Substitutions in a minibinder against a Bacteroidota lipocalin-like domain-containing protein

The target is a lipocalin-like domain-containing protein from Bacteroidota.

Target sequence: MRKCIAILVVSLMLSSCAKVSKEDLSLLNGYWQIEKVVLADGTDKDYSANTSYDYFEIKGTSGFRQKVMPQYDGSFLTNTVKESFTVVFSDEVPRMDYKTDFAKWSEQLETLDKNHLVVKNSANIEYHYKKAAPINLLGDGKATK

Starting binder sequence: MTLEELLEKMQKILEENGNYKNAQRIKMVRLDPNEPPEPFLKSLAKLLMEESGFNIPEYVTEFVELVEEYFGDDLSQ

A model of the two together, with the target as the first chain:
Amino acid sequence: MRKCIAILVVSLMLSSCAKVSKEDLSLLNGYWQIEKVVLADGTDKDYSANTSYDYFEIKGTSGFRQKVMPQYDGSFLTNTVKESFTVVFSDEVPRMDYKTDFAKWSEQLETLDKNHLVVKNSANIEYHYKKAAPINLLGDGKATK
Amino acid sequence: MTLEELLEKMQKILEENGNYKNAQRIKMVRLDPNEPPEPFLKSLAKLLMEESGFNIPEYVTEFVELVEEYFGDDLSQ
Repeated sequence: MRKCIAILVVSLMLSSCAKVSKEDLSLLNGYWQIEKVVLADGTDKDYSANTSYDYFEIKGTSGFRQKVMPQYDGSFLTNTVKESFTVVFSDEVPRMDYKTDFAKWSEQLETLDKNHLVVKNSANIEYHYKKAAPINLLGDGKATK
Repeated sequence: MTLEELLEKMQKILEENGNYKNAQRIKMVRLDPNEPPEPFLKSLAKLLMEESGFNIPEYVTEFVELVEEYFGDDLSQ
């Protein structure tokens, strides 16, 4: 019983996460870097050396995600797709519903705080991101065409 | 063919025809574990057609046809 209580307390302190609320959504704004992927079988894959970023912009419950990669000349390359989303609070874990001209998909928004973002897709794969520094990634904040 | 093999083939088509920026975009998607490749490839195919104007290069036609065949969709809409 004491081990279970101690493990629970340590896990809460390490994660420092409560259930994601509507008021937390503004924390999505800015740049995120993938750290690891947890596969459906529980296997971890390290992605901390990845050089691309997920840029999020959100107002209220709607926004977009765009993938960006810094270039040697100081510009940013985008993948040309802004993935529009809406956050839905119908379940205990909020759902991010993405839509582009060519696809729709969803991710569960499991963790969102100042420094951590965790989403889980419909194949039960978790994507763990860390908050990136906001300064000097995009200069004027525009991607190349 | 697997999706990874498709992405590799599409990247090579662009590299061999001097479209290095768009080849780098494919590389970016291949390295990103959480990017849906289908909407990206469809969007890129449309972009390539728009940039080509009236005289669509043969490699752009090949690129578009591969996307349409693999995903079973018509991008001429």

Every structure and outcome described here comes from model predictions, not from experiments.

Applied to the starting binder, M28Y/F54E is predicted to favor binding. In helix 2, M28 lies against target K67, V68, M69, T78 and N79. The tyrosine keeps only M69 from that set but hydrogen-bonds to the backbone of target P70. Loop position 54 makes no lasting contact as either residue. The gain cannot be assigned to one substitution, and both enter the parent sequence, the best design so far.

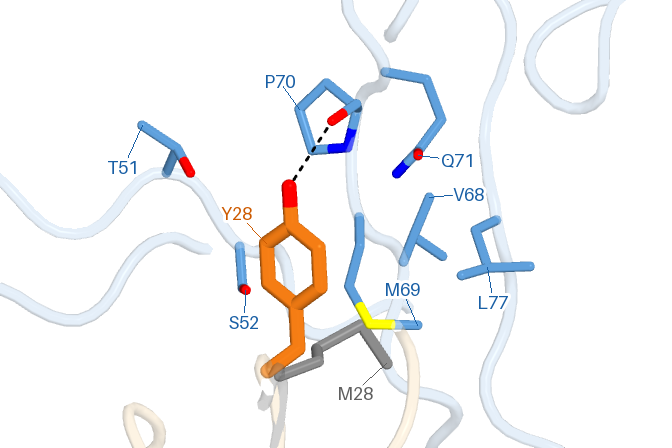
M28Y near target M69, P70 and L77, with the old side chain gray, the new one orange and target residues blue. Throughout, dashed lines are the polar contacts of just the one model drawn; only those that persist from model to model count as bonds in the text.

V29H/S76T, when placed in the parent sequence, favorably shifts predicted binding. V29, in helix 2, only grazes target N79, and the histidine has no stable partner. Loop position 76 stays off the target. Binder P39 picks up target W105, but the contacts offer no clear explanation. Both substitutions are carried forward.

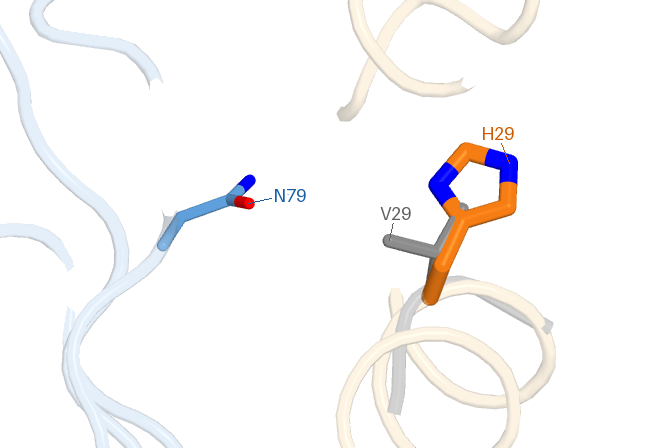
V29H beside target N79.

Y20D/N34G is predicted to be highly detrimental to binding. Position 20 makes no lasting contact either way. N34, in the loop after helix 2, hydrogen-bonds to target E107 and Y129, rests against Y127 and bonds to K67 through its backbone. Glycine keeps only faint contacts. Losing an amide that can both donate and accept hydrogen bonds is the likely cost, and the parent sequence stays.

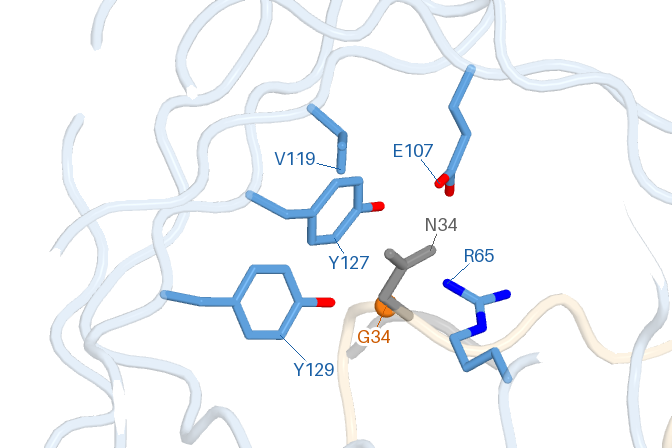
N34G with target R65, E107, Y127 and Y129.

L31V/N34I is likely a large setback. Valine preserves the backbone hydrogen bond from binder position 31 to target N50. The isoleucine touches target R65 and Y127, but its nonpolar side chain cannot bond to E107 or Y129. Neighboring binder P33 also loses target I34, V37 and Y47, which suggests that the loop sits differently. Neither substitution is kept.

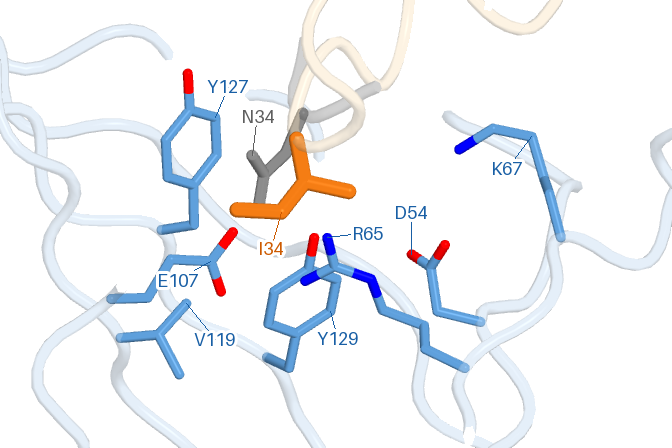
N34I with target R65, K67, E107, Y127 and Y129.

All told, the R25A/K46Y variant is predicted to bind much more weakly and is dropped. In the parent sequence, R25 of helix 2 runs along target L77 and T80 and hydrogen-bonds to the T78 backbone, while K46 of helix 3 leans on target F102. The variant cannot be placed reliably, so its contacts are unknown. Alanine is too short to reproduce the arginine's bond, though the tyrosine may share the blame.

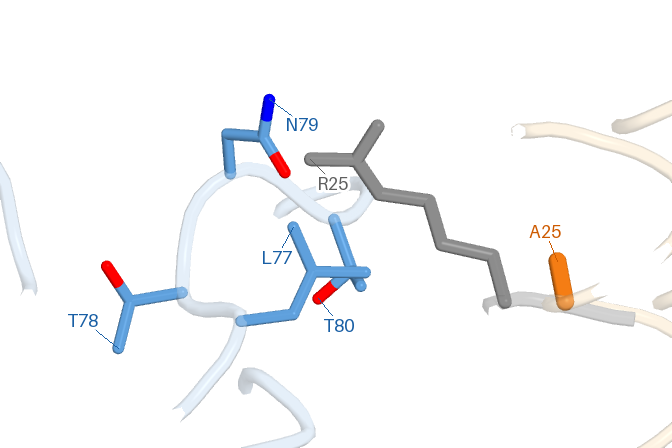
R25A with target L77, T78, N79 and T80.

It seems from the prediction that the R25Y/E35K variant binds far less strongly than the parent sequence. Its position on the target is again uncertain. Tyrosine removes the arginine that reaches the target's T78 backbone, and lysine reverses the charge of binder E35, a loop residue that contacts target K67. Either could disturb the fit, and the design is set aside.

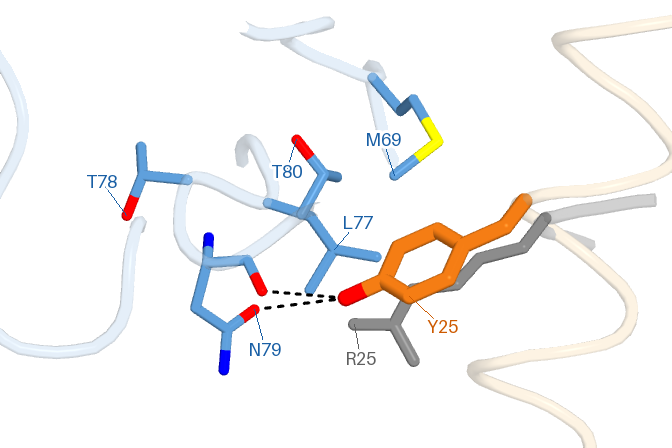
R25Y with target M69, L77, T78 and T80.

Applied to the parent sequence, S43V/K46V strongly disfavors binding in the model and is not adopted. Both helix 3 residues originally contact target F102. V43 keeps that contact and adds target V81, whereas V46 hardly reaches the ring. Lysine's long aliphatic stem may cover F102 better, and two beta-branched residues may also destabilize the helix.

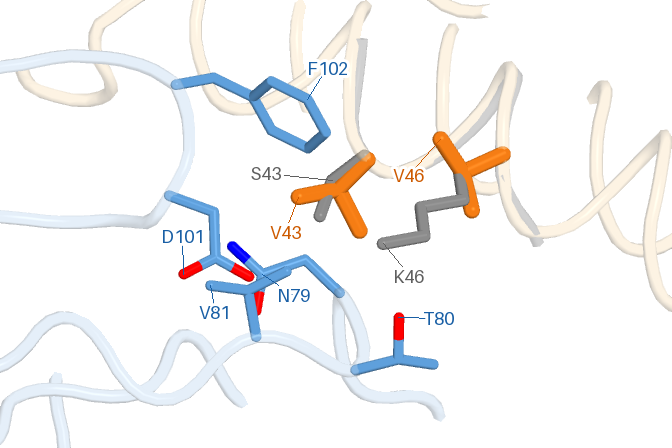
S43V and K46V with target T80, V81 and F102.

P33F/K42Y, when placed in the parent sequence, shifts predicted binding very unfavorably. Binder P33 nestles against target I34, V37 and Y47, while phenylalanine leaves that hydrophobic patch and only brushes Y127. Binder L31 loses its bond to target N50, and N34 its bonds to K67 and E107. Y42 still meets target F102 as the lysine does, so a poorly fitting ring at 33 is the likelier cause. Both are discarded.

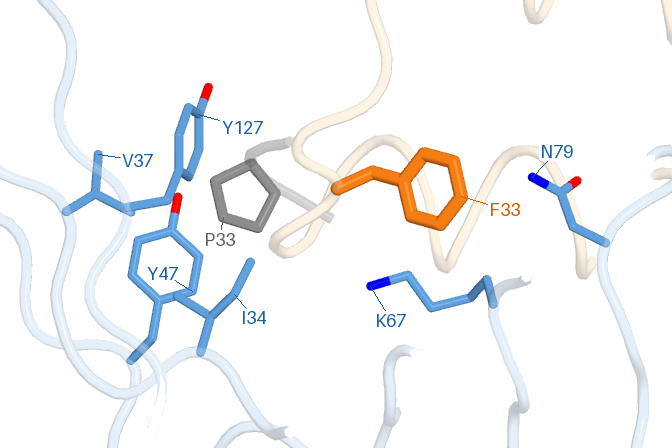
P33F with target I34, V37, Y47 and Y127.

M10L/E35S is predicted to be beneficial for binding. Position 10, in helix 1, makes no lasting target contact. Binder E35 touches target K67 and hydrogen-bonds to N79, but it also puts a negative charge near target E83. Serine retains just a light touch on K67, and binder S43 gains a bond to the target's T80 backbone. Relief of repulsion plausibly outweighs the lost contacts, although leucine may contribute. This design becomes the parent sequence.

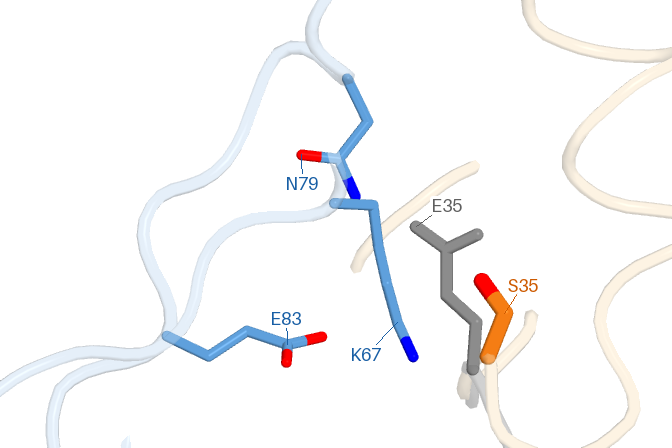
E35S with target K67, N79 and E83.

K21Y/P33V is likely a major setback. K21, in helix 2 of the parent sequence, lies against target L77 and hydrogen-bonds to the backbone of target K145, while P33 occupies the hydrophobic patch. The variant has no dependable binding mode from which to read new contacts. Altering two separate anchors leaves the cause open, and neither change is retained.

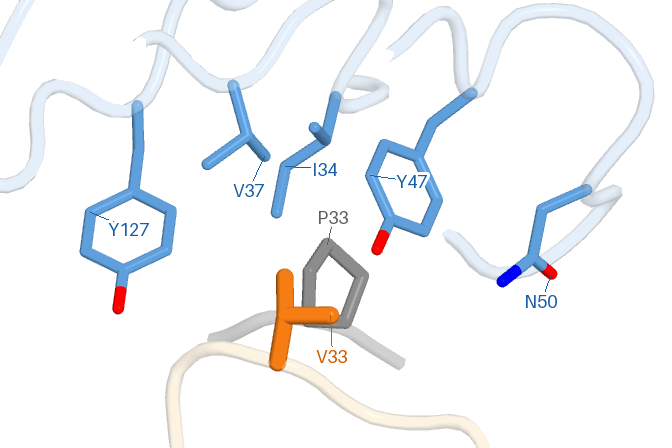
P33V with target I34, V37 and Y47.

All told, the Y20K/L31S variant is predicted to bind about the same, so the parent sequence stands. Position 20 again has no steady partner. At the end of helix 2, serine makes the same backbone hydrogen bond to target N50 as leucine. A main-chain interaction needs no particular side chain, which may explain the tolerance.

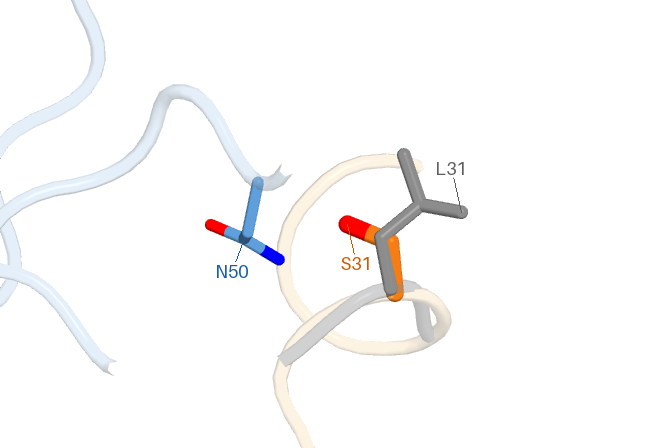
L31S beside target N50.

It seems from the model that the D32E/N34Q variant binds much less strongly than the parent sequence. Each substitution lengthens a loop side chain by one methylene. E32 keeps the aspartate's salt bridge with target K67 and adds Y47, N50 and a hydrogen bond to S52. Q34 bonds to K67 but loses target E107, Y127 and Y129, and binder L31 loses its bond to N50. Reach appears to matter here as well as chemistry, and the pair is dropped.

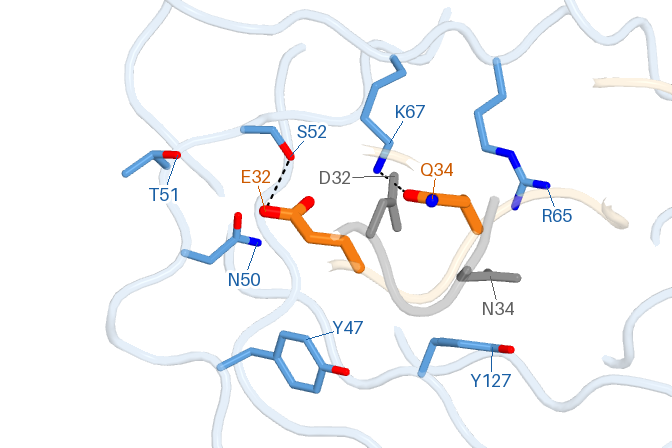
D32E and N34Q with target Y47, N50, S52, K67 and Y127.

Applied to the parent sequence, K21Y/P33T is predicted to disfavor binding sharply and is not kept. As with K21Y/P33V, no trustworthy placement emerges. Threonine would bring a hydroxyl to the target's I34, V37 and Y47 patch and remove proline's backbone constraint. Tyrosine again replaces the lysine that bonds to target K145, so the two effects remain entangled.

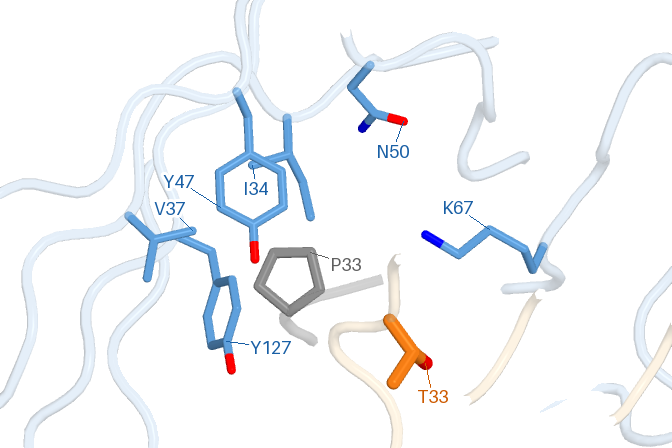
P33T with target I34, V37, Y47 and K67.

P39R/L75M, when placed in the parent sequence, produces a large unfavorable shift in predicted binding. P39, in helix 3, sits against target T100, A103 and W105. Arginine keeps the last two and forms a salt bridge with target E83, but it also approaches the positive R65. Near the binder's C-terminus, methionine loses the contact L75 makes with target F102. The salt bridge apparently does not make up for the repulsion and lost packing, and the parent sequence is unchanged.

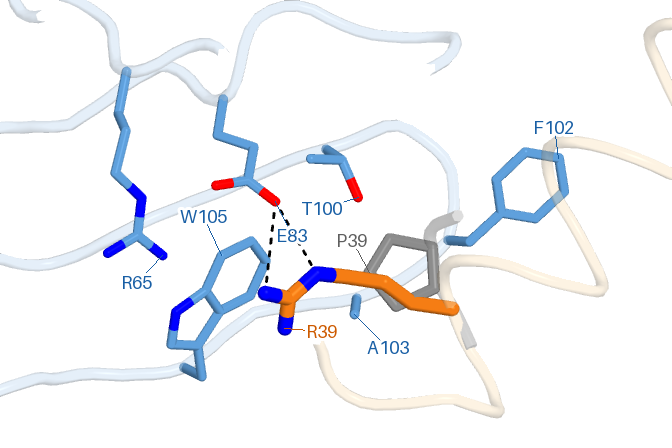
P39R with target R65, E83, T100, A103 and W105.

Y28M/G72E is predicted to be neutral for binding and is not adopted. Y28 contacts only target M69 in the parent sequence, and methionine restores the broader contact with K67, V68, M69, T78 and N79. Loop position 72 stays clear of the target. Position 28 seems to accept either side chain, which cautions against crediting tyrosine alone for the first design's gain.

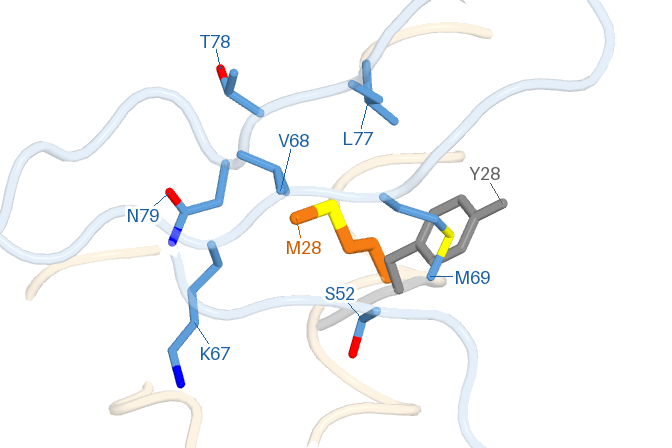
Y28M with target K67, V68, M69, T78 and N79.

P33V/L47M is likely a severe setback, and it is not carried forward. Methionine in helix 3 meets target T80 just as leucine does. V33 keeps target I34 and Y47, loses V37, and gains Y127 with a backbone hydrogen bond. Binder N34 rearranges its bonding, and L31 loses target N50. With K21 intact, this design suggests that replacing the proline is costly in itself, perhaps because its ring sets the loop's shape.

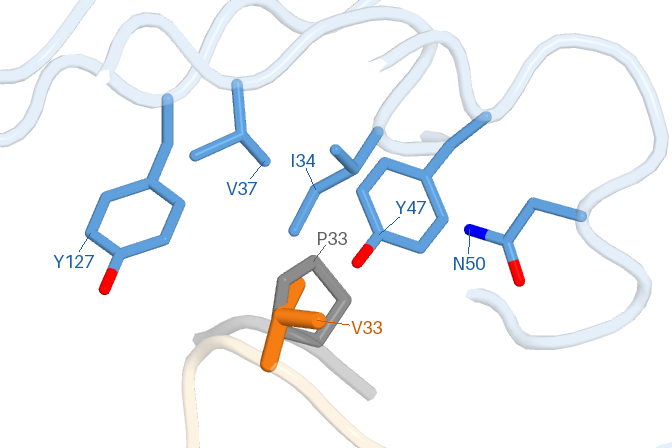
P33V with target I34, V37, Y47, N50 and Y127.

All told, the K21Y/P39F variant is expected to bind far more weakly and is set aside. It gives up the lysine that reaches target L77 and K145 and puts a bulky ring in place of the proline beside target W105. Its placement is unreliable, as in the earlier K21Y designs. That recurrence casts suspicion on the tyrosine, although it is never tested alone.

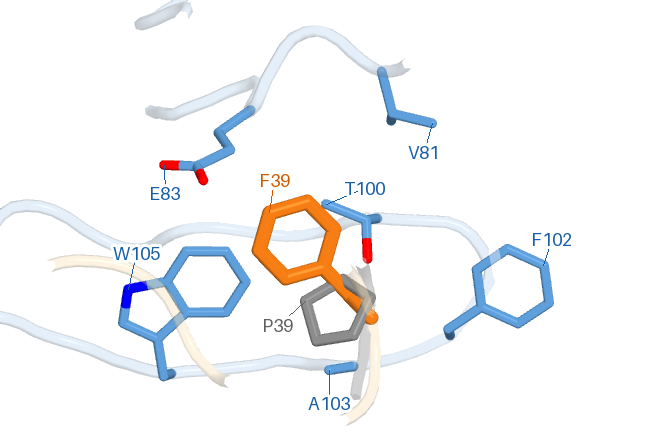
P39F with target T100, F102, A103 and W105.

It seems that the P36E/P39F variant binds much less strongly than the parent sequence in the model. Loop position 36 still touches target W105. F39 keeps target T100 and W105, loses A103, and spreads onto V81, E83 and F102. However, binder R25 loses its contact with target T80, and S43 its hydrogen bonds there. The larger ring may displace helix 3, or removing two prolines may loosen this segment. Neither substitution stays.

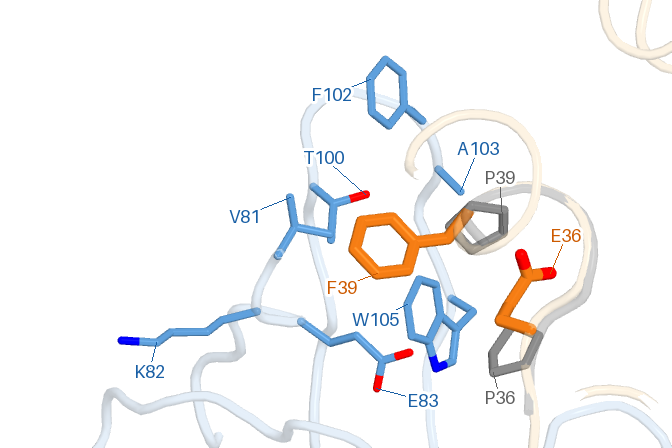
P36E and P39F with target V81, E83, F102 and W105.

Applied to the parent sequence, P36N/K42L is predicted to disfavor binding, though less severely than the other losses. N36 still meets target W105 and L42 still meets target F102, but binder K46 loses its F102 contact. Added loop flexibility or a shift along helix 3 could be responsible, and the contacts do not settle it. The pair is dropped.

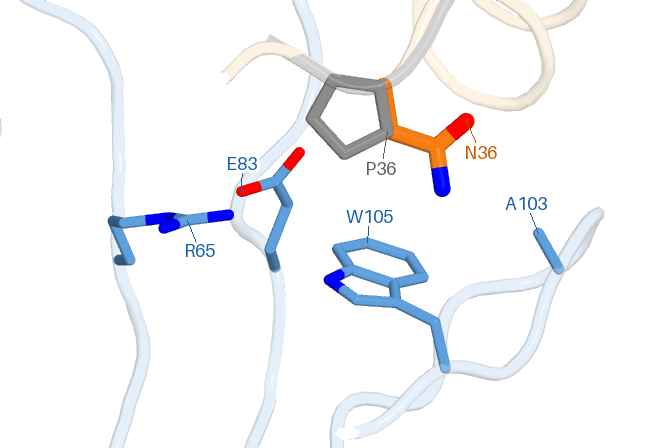
P36N with target R65, E83, A103 and W105.

The best design overall carries M10L/M28Y/V29H/E35S/F54E/S76T. It is predicted to bind far better than the starting binder, with a confidently modelled interface.

Final binder sequence: MTLEELLEKLQKILEENGNYKNAQRIKYHRLDPNSPPEPFLKSLAKLLMEESGENIPEYVTEFVELVEEYFGDDLTQ

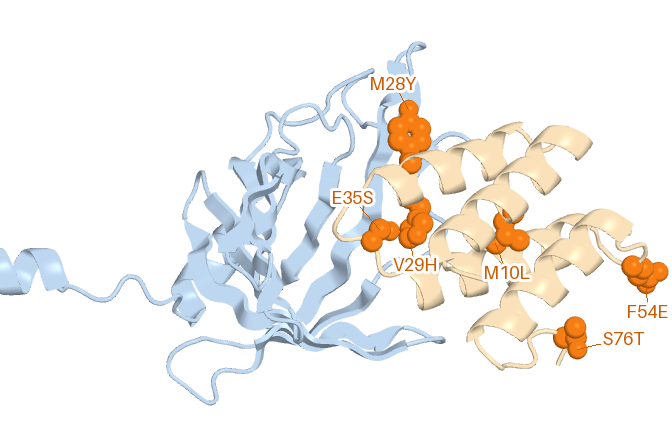
The final complex, with the target pale blue, the binder pale orange and side chains that differ from the start as orange spheres.

The predictions favor a binder that preserves the loop after helix 2. Position 33 prefers proline against target I34, V37 and Y47, and position 34 prefers asparagine, whose short amide reaches target E107 and Y129. Binder D32 supplies a negative charge for target K67. At 35, a small neutral serine appears to suit the vicinity of target E83.

On helix 2, the predictions favor keeping K21 and R25, long side chains that lie along target L77 and donate hydrogen bonds to the target backbone. Binder Q24 adds a bond to target Q71. Position 28 accepts tyrosine or methionine against target M69, and position 31, which bonds through its backbone, accepts leucine or serine.

Around helix 3, the favored arrangement has compact prolines at 36 and 39 against target W105, serine at 43 bonding to target T80, and K42, K46 and L75 around target F102. Since all substitutions come in pairs, these preferences are inferences. They argue against tyrosine at 21 or 25, replacing the interface prolines, resizing N34, and placing valines at 43 and 46.